# A nanobody interface with a nucleotidyl transferase domain

A glutamate on one helix of the polymerase nucleotidyl transferase domain-containing protein from Betaproteobacteria lies within reach of two loops of a designed nanobody. The site examined here surrounds that residue and extends onto a neighbouring helix and strand. All structures and binding effects described are computational predictions, and none is a measurement.

Target sequence: MSQMKCRVLFGPANIGDIINETRKAIQTITLVESRLSSVYGFGSAFRGEEFQDIDILAVLGKKTGSMIETYYALREVLVSATRMYGAPIHLTVLTEPEFESRPLKCMKELVPLWTNES

Starting nanobody: QVQLQESGGGLVQAGGSLRLSCAVSGSSFSSKVMGWYRQAPGKQREFVASITTRGYTLYRDSVKGRFTISRDNAKNTVYLQMNSLKPEDTAVYYCNALEPPGPFSTEYEDYWGQGTQVTVSS

Residues are numbered sequentially along each chain, without an antibody numbering scheme. The glutamate is target Glu76, met by the binder's CDR1 and CDR2 loops, while CDR3 reaches from target Tyr71 to Arg83 and Pro88. Every mutation is made in the binder, and each variant is built on and compared with the baseline, the best design up to that point.

## The CDR3 tip and the CDR2 face

With aspartate in place of Pro103, predicted binding is essentially unchanged. The proline hydrogen bonds to target Tyr71 through its backbone, and the aspartate also bonds to Tyr71, so one link may simply replace another. The starting design remains the baseline.

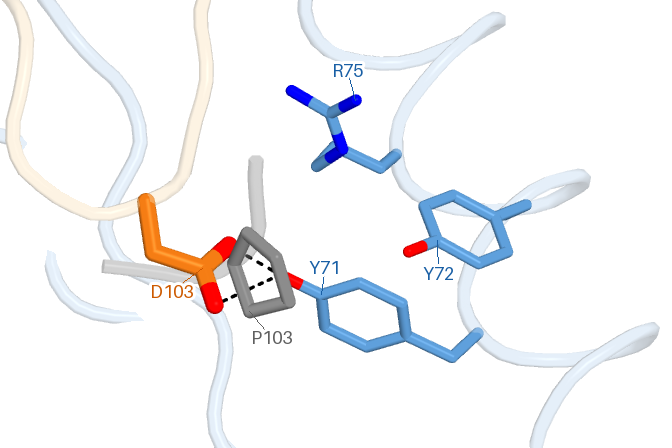
Aspartate in place of binder Pro103 near target Tyr71, Tyr72 and Arg75, with the old side chain gray, the new one orange and target residues blue. Dashes in these pictures mark polar contacts in a single prediction; some don't hold up in repeat predictions, and the text doesn't count them.

Leucine in place of Ser50 underperforms in silico. The serine only grazes target Ser80, and the variant cannot be placed reliably on the target. There may be too little room here for a larger, nonpolar side chain.

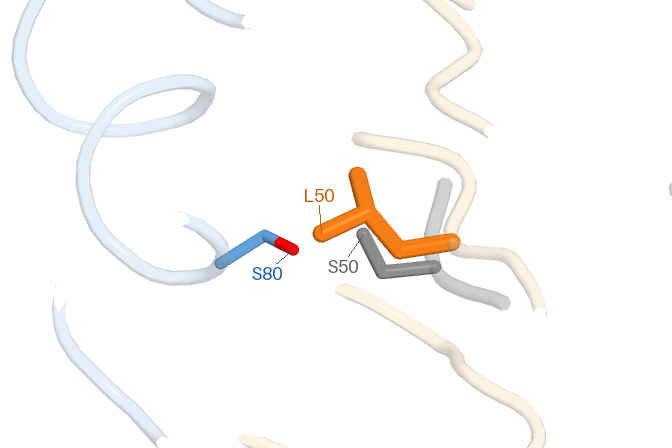
Leucine in place of binder Ser50, beside target Ser80.

Phenylalanine in place of Thr53, together with glutamate in place of Tyr56, brings a large predicted loss. Thr53 hydrogen bonds to target Glu76 through both side chain and backbone. Tyr56 rests on target Thr28, Ile29, Val32 and Val77 and hydrogen bonds to Glu33. No dependable pose emerges, but phenylalanine lacks the threonine's hydroxyl, and glutamate would bring charge to a largely nonpolar patch beside another acid. Either could be responsible.

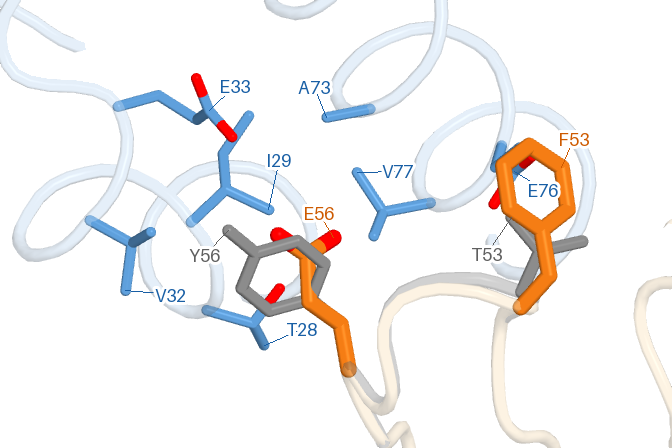
Phenylalanine and glutamate in place of binder Thr53 and Tyr56, overlaid on the earlier pose near target Thr28, Ile29, Glu33 and Glu76.

Computed binding goes down with valine in place of Leu58 and tryptophan in place of Glu107. Leu58 bridges two target helices, touching Lys24 and Ala25 on one and Ser80 and Ala81 on the other, whereas Glu107 has no consistent partner. The variant's pose is uncertain. Valine may be too short to span the gap, though the tryptophan could also contribute.

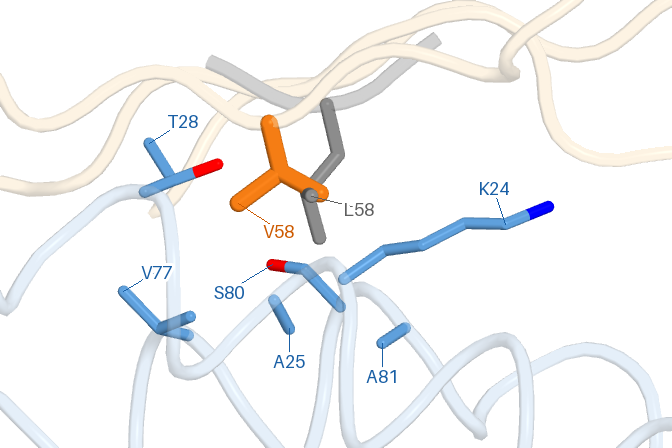
Valine in place of binder Leu58, among target Lys24, Ala25, Ser80 and Ala81.

When aspartate in place of Arg54 accompanies tyrosine in place of Leu58, predicted binding is reduced. Arg54 forms salt bridges with target Glu33 and Glu69 and lies against Ala73, so aspartate would plausibly turn attraction into repulsion. The tyrosine may also crowd the leucine's site, but without a trustworthy pose both explanations are tentative.

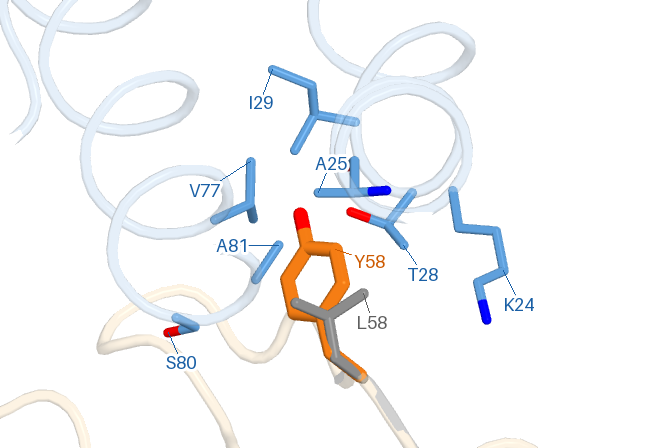
Tyrosine in place of binder Leu58, overlaid on the earlier pose near target Lys24, Ala25, Ser80 and Ala81.

Histidine in place of Leu58, combined with isoleucine in place of Asp110, gives a predicted loss. The arrangement on the target is unresolved. Histidine is more polar than the leucine it replaces, and isoleucine cannot maintain the salt bridge between Asp110 and target Arg83.

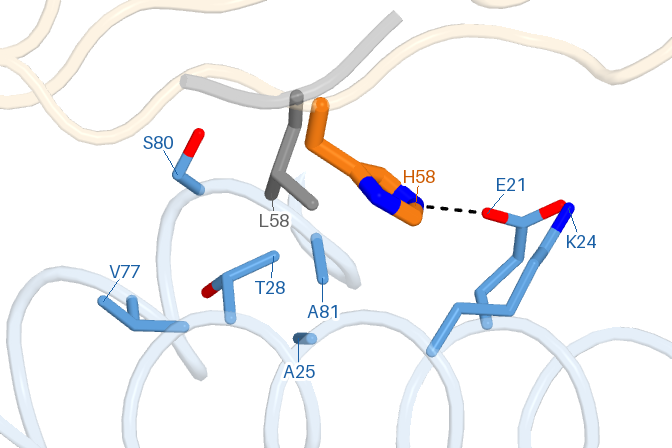
Histidine in place of binder Leu58, near target Lys24, Ala25, Ser80 and Ala81.

The variant with tryptophan in place of Leu58 and leucine in place of Glu107 underperforms in silico. It too lacks a reliable pose. Smaller, larger and more polar replacements all accompany losses at position 58, suggesting that leucine fits well between the helices, although each comes with a second mutation.

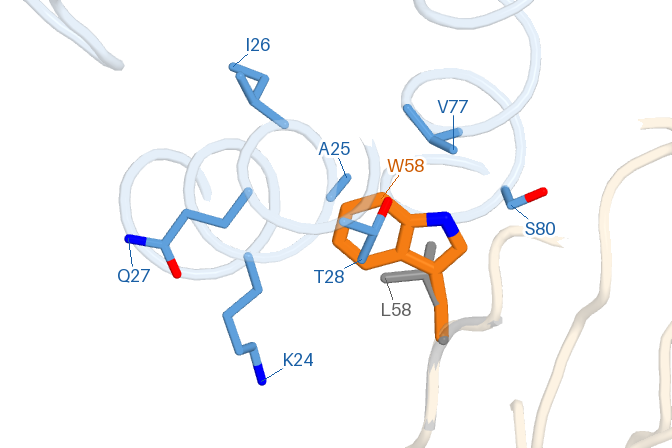
Tryptophan in place of binder Leu58, overlaid on the earlier pose near target Lys24, Ala25, Thr28 and Ser80.

With lysine in place of Tyr56, computed binding goes down sharply. The modelling does not settle on a pose. Lysine could in principle pair with target Glu33, but it has no ring to cover Thr28, Ile29, Val32 and Val77. Since both charges accompany large losses here, nonpolar coverage probably matters more than electrostatics.

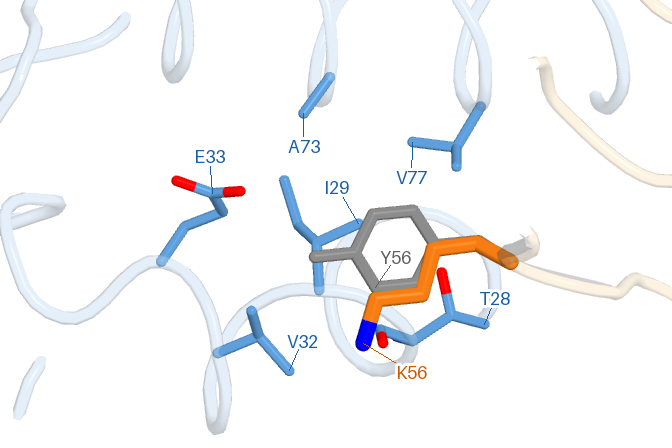
Lysine in place of binder Tyr56, overlaid on the earlier pose near target Thr28, Ile29, Val32, Glu33 and Val77.

## CDR1 and CDR3 along the Glu76 helix

Predicted binding is reduced by phenylalanine in place of Tyr108 with glutamine in place of Asp110. Tyr108 leans on target Pro88, and Asp110 pairs with target Arg83. The mutations remove a hydroxyl and a charge, and the resulting pose is unreliable. Both variants lacking Asp110 are consistent with a useful salt bridge, but neither tests it alone. The baseline is still the starting design.

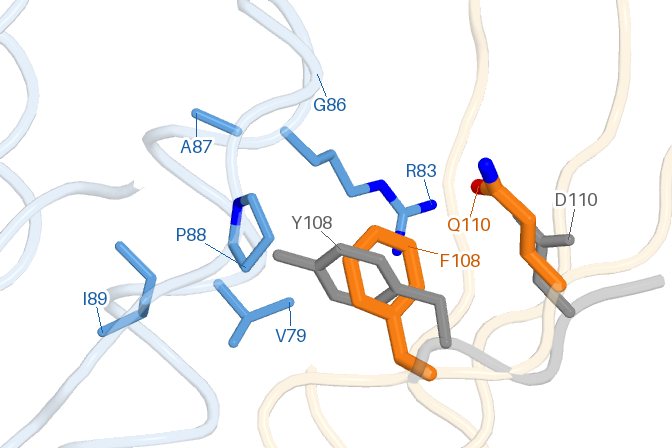
Phenylalanine and glutamine in place of binder Tyr108 and Asp110, near target Val79, Arg83 and Pro88.

Isoleucine in place of Val33, with leucine in place of Pro101, yields a predicted gain, and this variant becomes the baseline. Isoleucine keeps the valine's contact with target Glu76, while the leucine gives up the proline's contact with target Arg75. Elsewhere, binder Phe47 meets target Met84, binder Leu98 meets target Arg83, and the backbone of binder Pro103 bonds to target Tyr72. Fuller packing at position 33 or a freer CDR3 could underlie the gain.

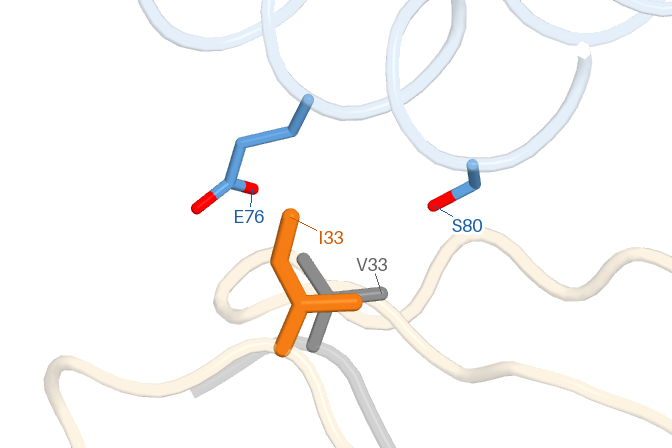
Isoleucine in place of binder Val33, beside target Glu76 and Ser80.

Computed binding goes down for proline in place of Ile33 with leucine in place of Arg54. Proline still touches target Glu76, but leucine forfeits the salt bridge to target Glu69 and only brushes Ala73 and Glu76. Binder Tyr56 also loses its bond to target Glu33, and binder Lys64 approaches the like-charged target Lys24. The missing arginine is a plausible cause, though proline may distort CDR1.

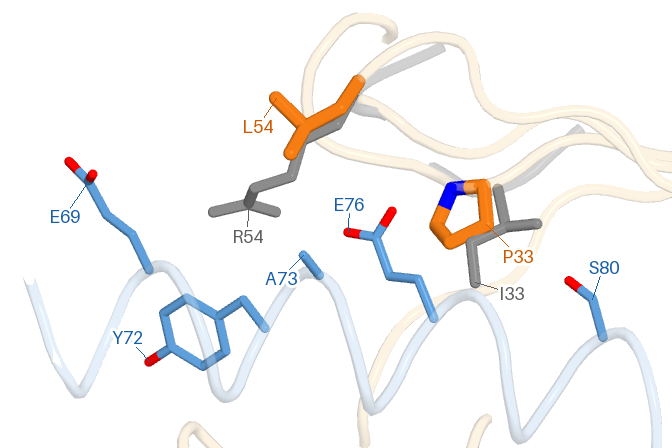
Proline and leucine in place of binder Ile33 and Arg54, near target Glu69, Ala73 and Glu76.

Phenylalanine in place of Pro100 outperforms the baseline in silico and takes over that role. Where proline scarcely reaches target Arg75, the aromatic ring lies across Arg75, Glu76 and Val79, probably exploiting the nonpolar stems of the charged residues as well as the valine. Binder Tyr37 and Asn96 gain hydrogen bonds to target Arg83, and binder Phe104 settles against target Tyr71. Binder Tyr108 releases target Arg75.

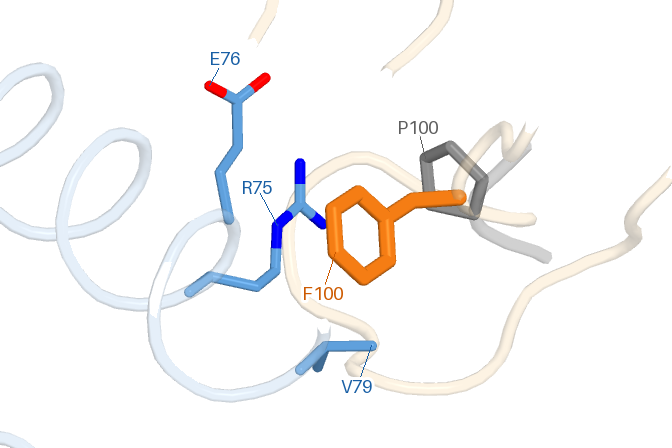
Phenylalanine in place of binder Pro100, with target Arg75, Glu76 and Val79.

For phenylalanine in place of Ile33, the result is a predicted loss. The ring touches target Glu76 as isoleucine does, but binder Thr53 no longer packs against that glutamate, and the backbone bond of binder Pro103 moves from target Tyr72 to Arg75. The added bulk seems to disturb its neighbours.

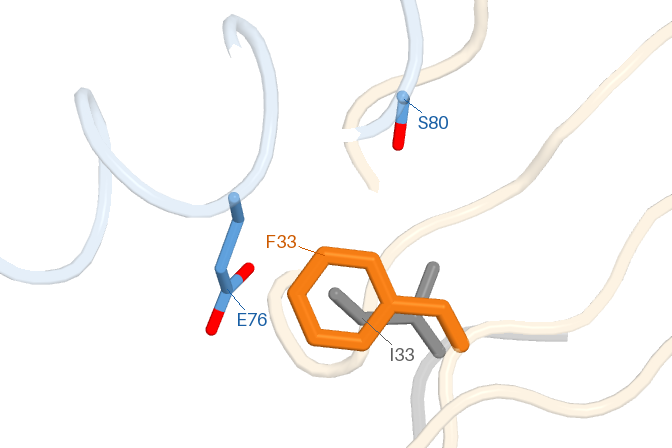
Phenylalanine in place of binder Ile33, beside target Glu76 and Ser80.

Arginine in place of Ile33 underperforms by a wide margin in silico. Although the nearby target Glu76 might seem a natural partner, the arginine abandons the isoleucine's contact with it and ends up near target Arg83, where repulsion is likely. Salt bridging from binder Arg54 to Glu76 disappears, as does the bond from binder Tyr56 to target Glu33.

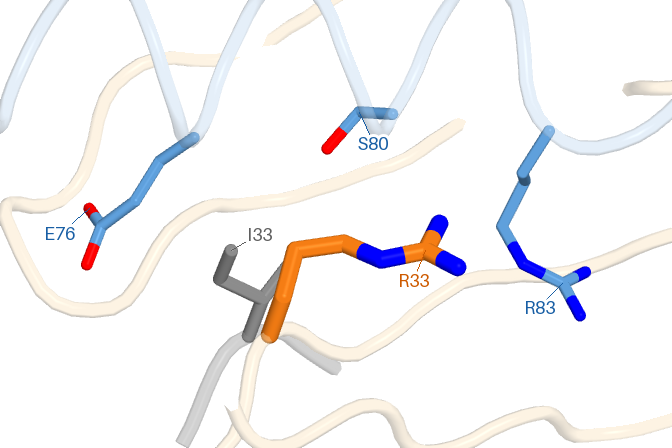
Arginine in place of binder Ile33, near target Glu76, Ser80 and Arg83.

Serine in place of Phe104 leaves predicted binding about the same and is not carried forward. The ring's packing against target Ile68 and Tyr71 is lost, but the serine's backbone bonds to target Arg75, and the backbones of binder Pro103 and Ser105 take up Tyr71. This rearrangement of the loop tip may offset the missing ring.

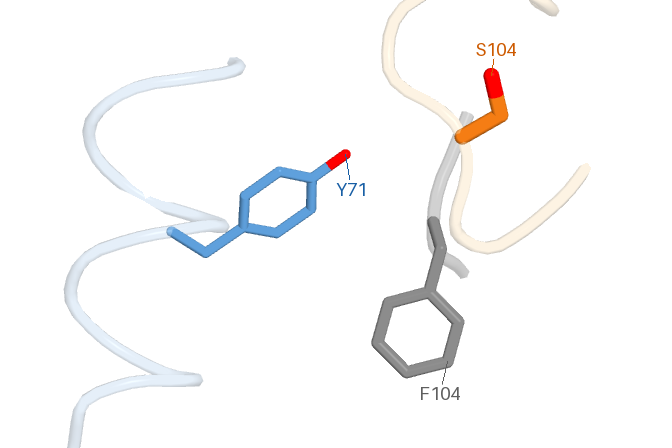
Serine in place of binder Phe104 beside target Tyr71, with the old binder overlaid on the new pose.

## CDR2 and the base of CDR3

Computed binding goes down with phenylalanine in place of Thr52. The ring touches target Glu76, Val77 and Ser80 but cannot supply the threonine's hydrogen bond to Glu76. Binder Leu58 also loses contact with target Ser80 and Ala81, so the ring may gain its packing at a neighbour's expense.

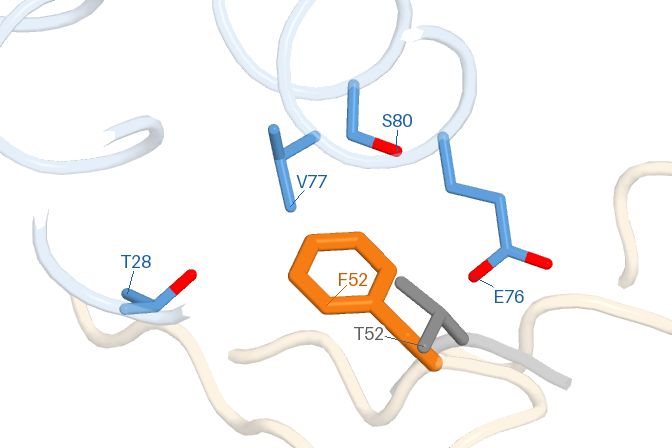
Phenylalanine in place of binder Thr52, among target Glu76, Val77 and Ser80.

Histidine in place of Tyr59 has no clear effect on predicted binding, and the baseline stands. Neither side chain makes lasting contact with the target, which probably explains the indifference.

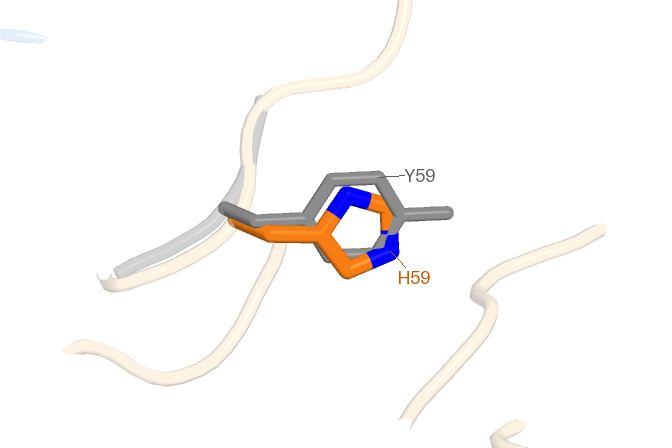
Histidine in place of binder Tyr59, with no target residue close enough to be drawn.

With valine in place of Gly55 and serine in place of Leu98, predicted binding is improved, and both mutations are kept. Position 55 has no steady target contact before or after, while position 98 exchanges packing against target Arg83 for a hydrogen bond to it. Binder Tyr37 and Trp112 now pack against that arginine, and binder Ser50 bonds to target Ser80. Among the contacts lost are binder Tyr56's bond to target Glu33 and binder Phe104's packing on target Tyr71. The smaller serine may let the framework close around Arg83, though a contribution from the valine cannot be excluded.

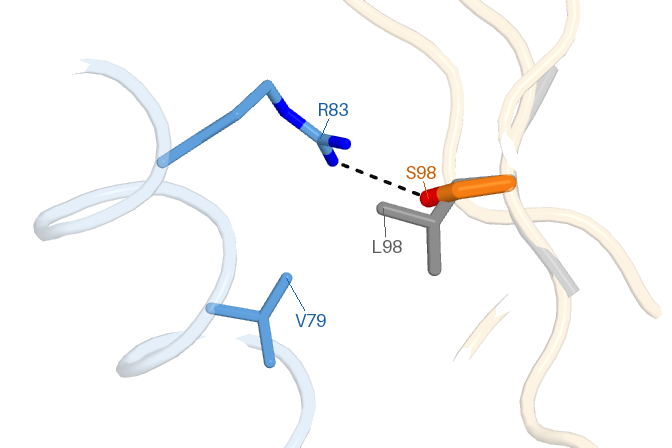
Serine in place of binder Leu98, near target Val79 and Arg83.

## What the site asks of a binder

That variant is the best design overall, with Ile33, Val55, Ser98, Phe100 and Leu101 distinguishing it from the start. It far outperforms the starting nanobody in silico, although confidence in its modelled interface is only moderate.

Final nanobody: QVQLQESGGGLVQAGGSLRLSCAVSGSSFSSKIMGWYRQAPGKQREFVASITTRVYTLYRDSVKGRFTISRDNAKNTVYLQMNSLKPEDTAVYYCNASEFLGPFSTEYEDYWGQGTQVTVSS

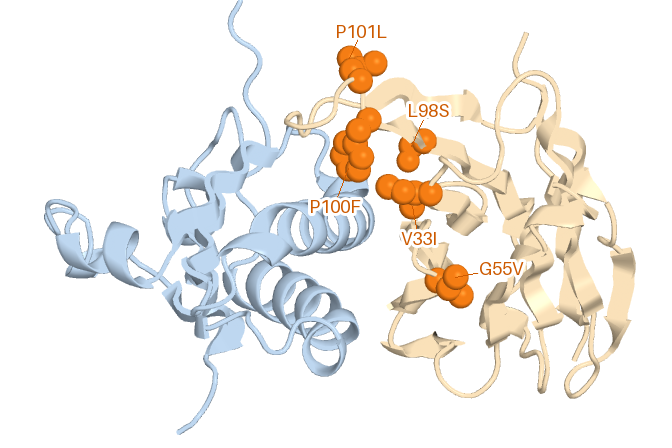
The final complex, with the target pale blue, the binder pale orange and side chains that differ from the start shown as orange spheres.

Around target Glu76, the predictions favor a medium-sized aliphatic residue at binder position 33, small hydroxyl-bearing residues at 52 and 53, and an aromatic ring at 100 that also covers target Arg75 and Val79. Toward the neighbouring helix, they favor binder Tyr56 over target Thr28 and Ile29, and a small residue at 50 facing target Ser80. Binder Leu58 between the helices and binder Arg54 opposite target Glu69 also appear preferred, on the weaker evidence of paired mutations.

Target Arg83 is surrounded in the best model by binder Asp110, hydrogen bonds from Tyr37, Asn96 and Ser98, and the ring of Trp112, though these contributions are not individually established. The CDR3 tip holds target Tyr71 and Arg75 largely through its backbone, and binder positions 103 and 104, like 59, tolerate the mutations tried.

The predictions argue against added bulk at binder positions 33, 50 and 52 beyond the residues retained, and against removing the charges at 54 and 110. Above all, they disfavor arginine at 33 and a charged side chain at 56, even though each position lies beside a target glutamate.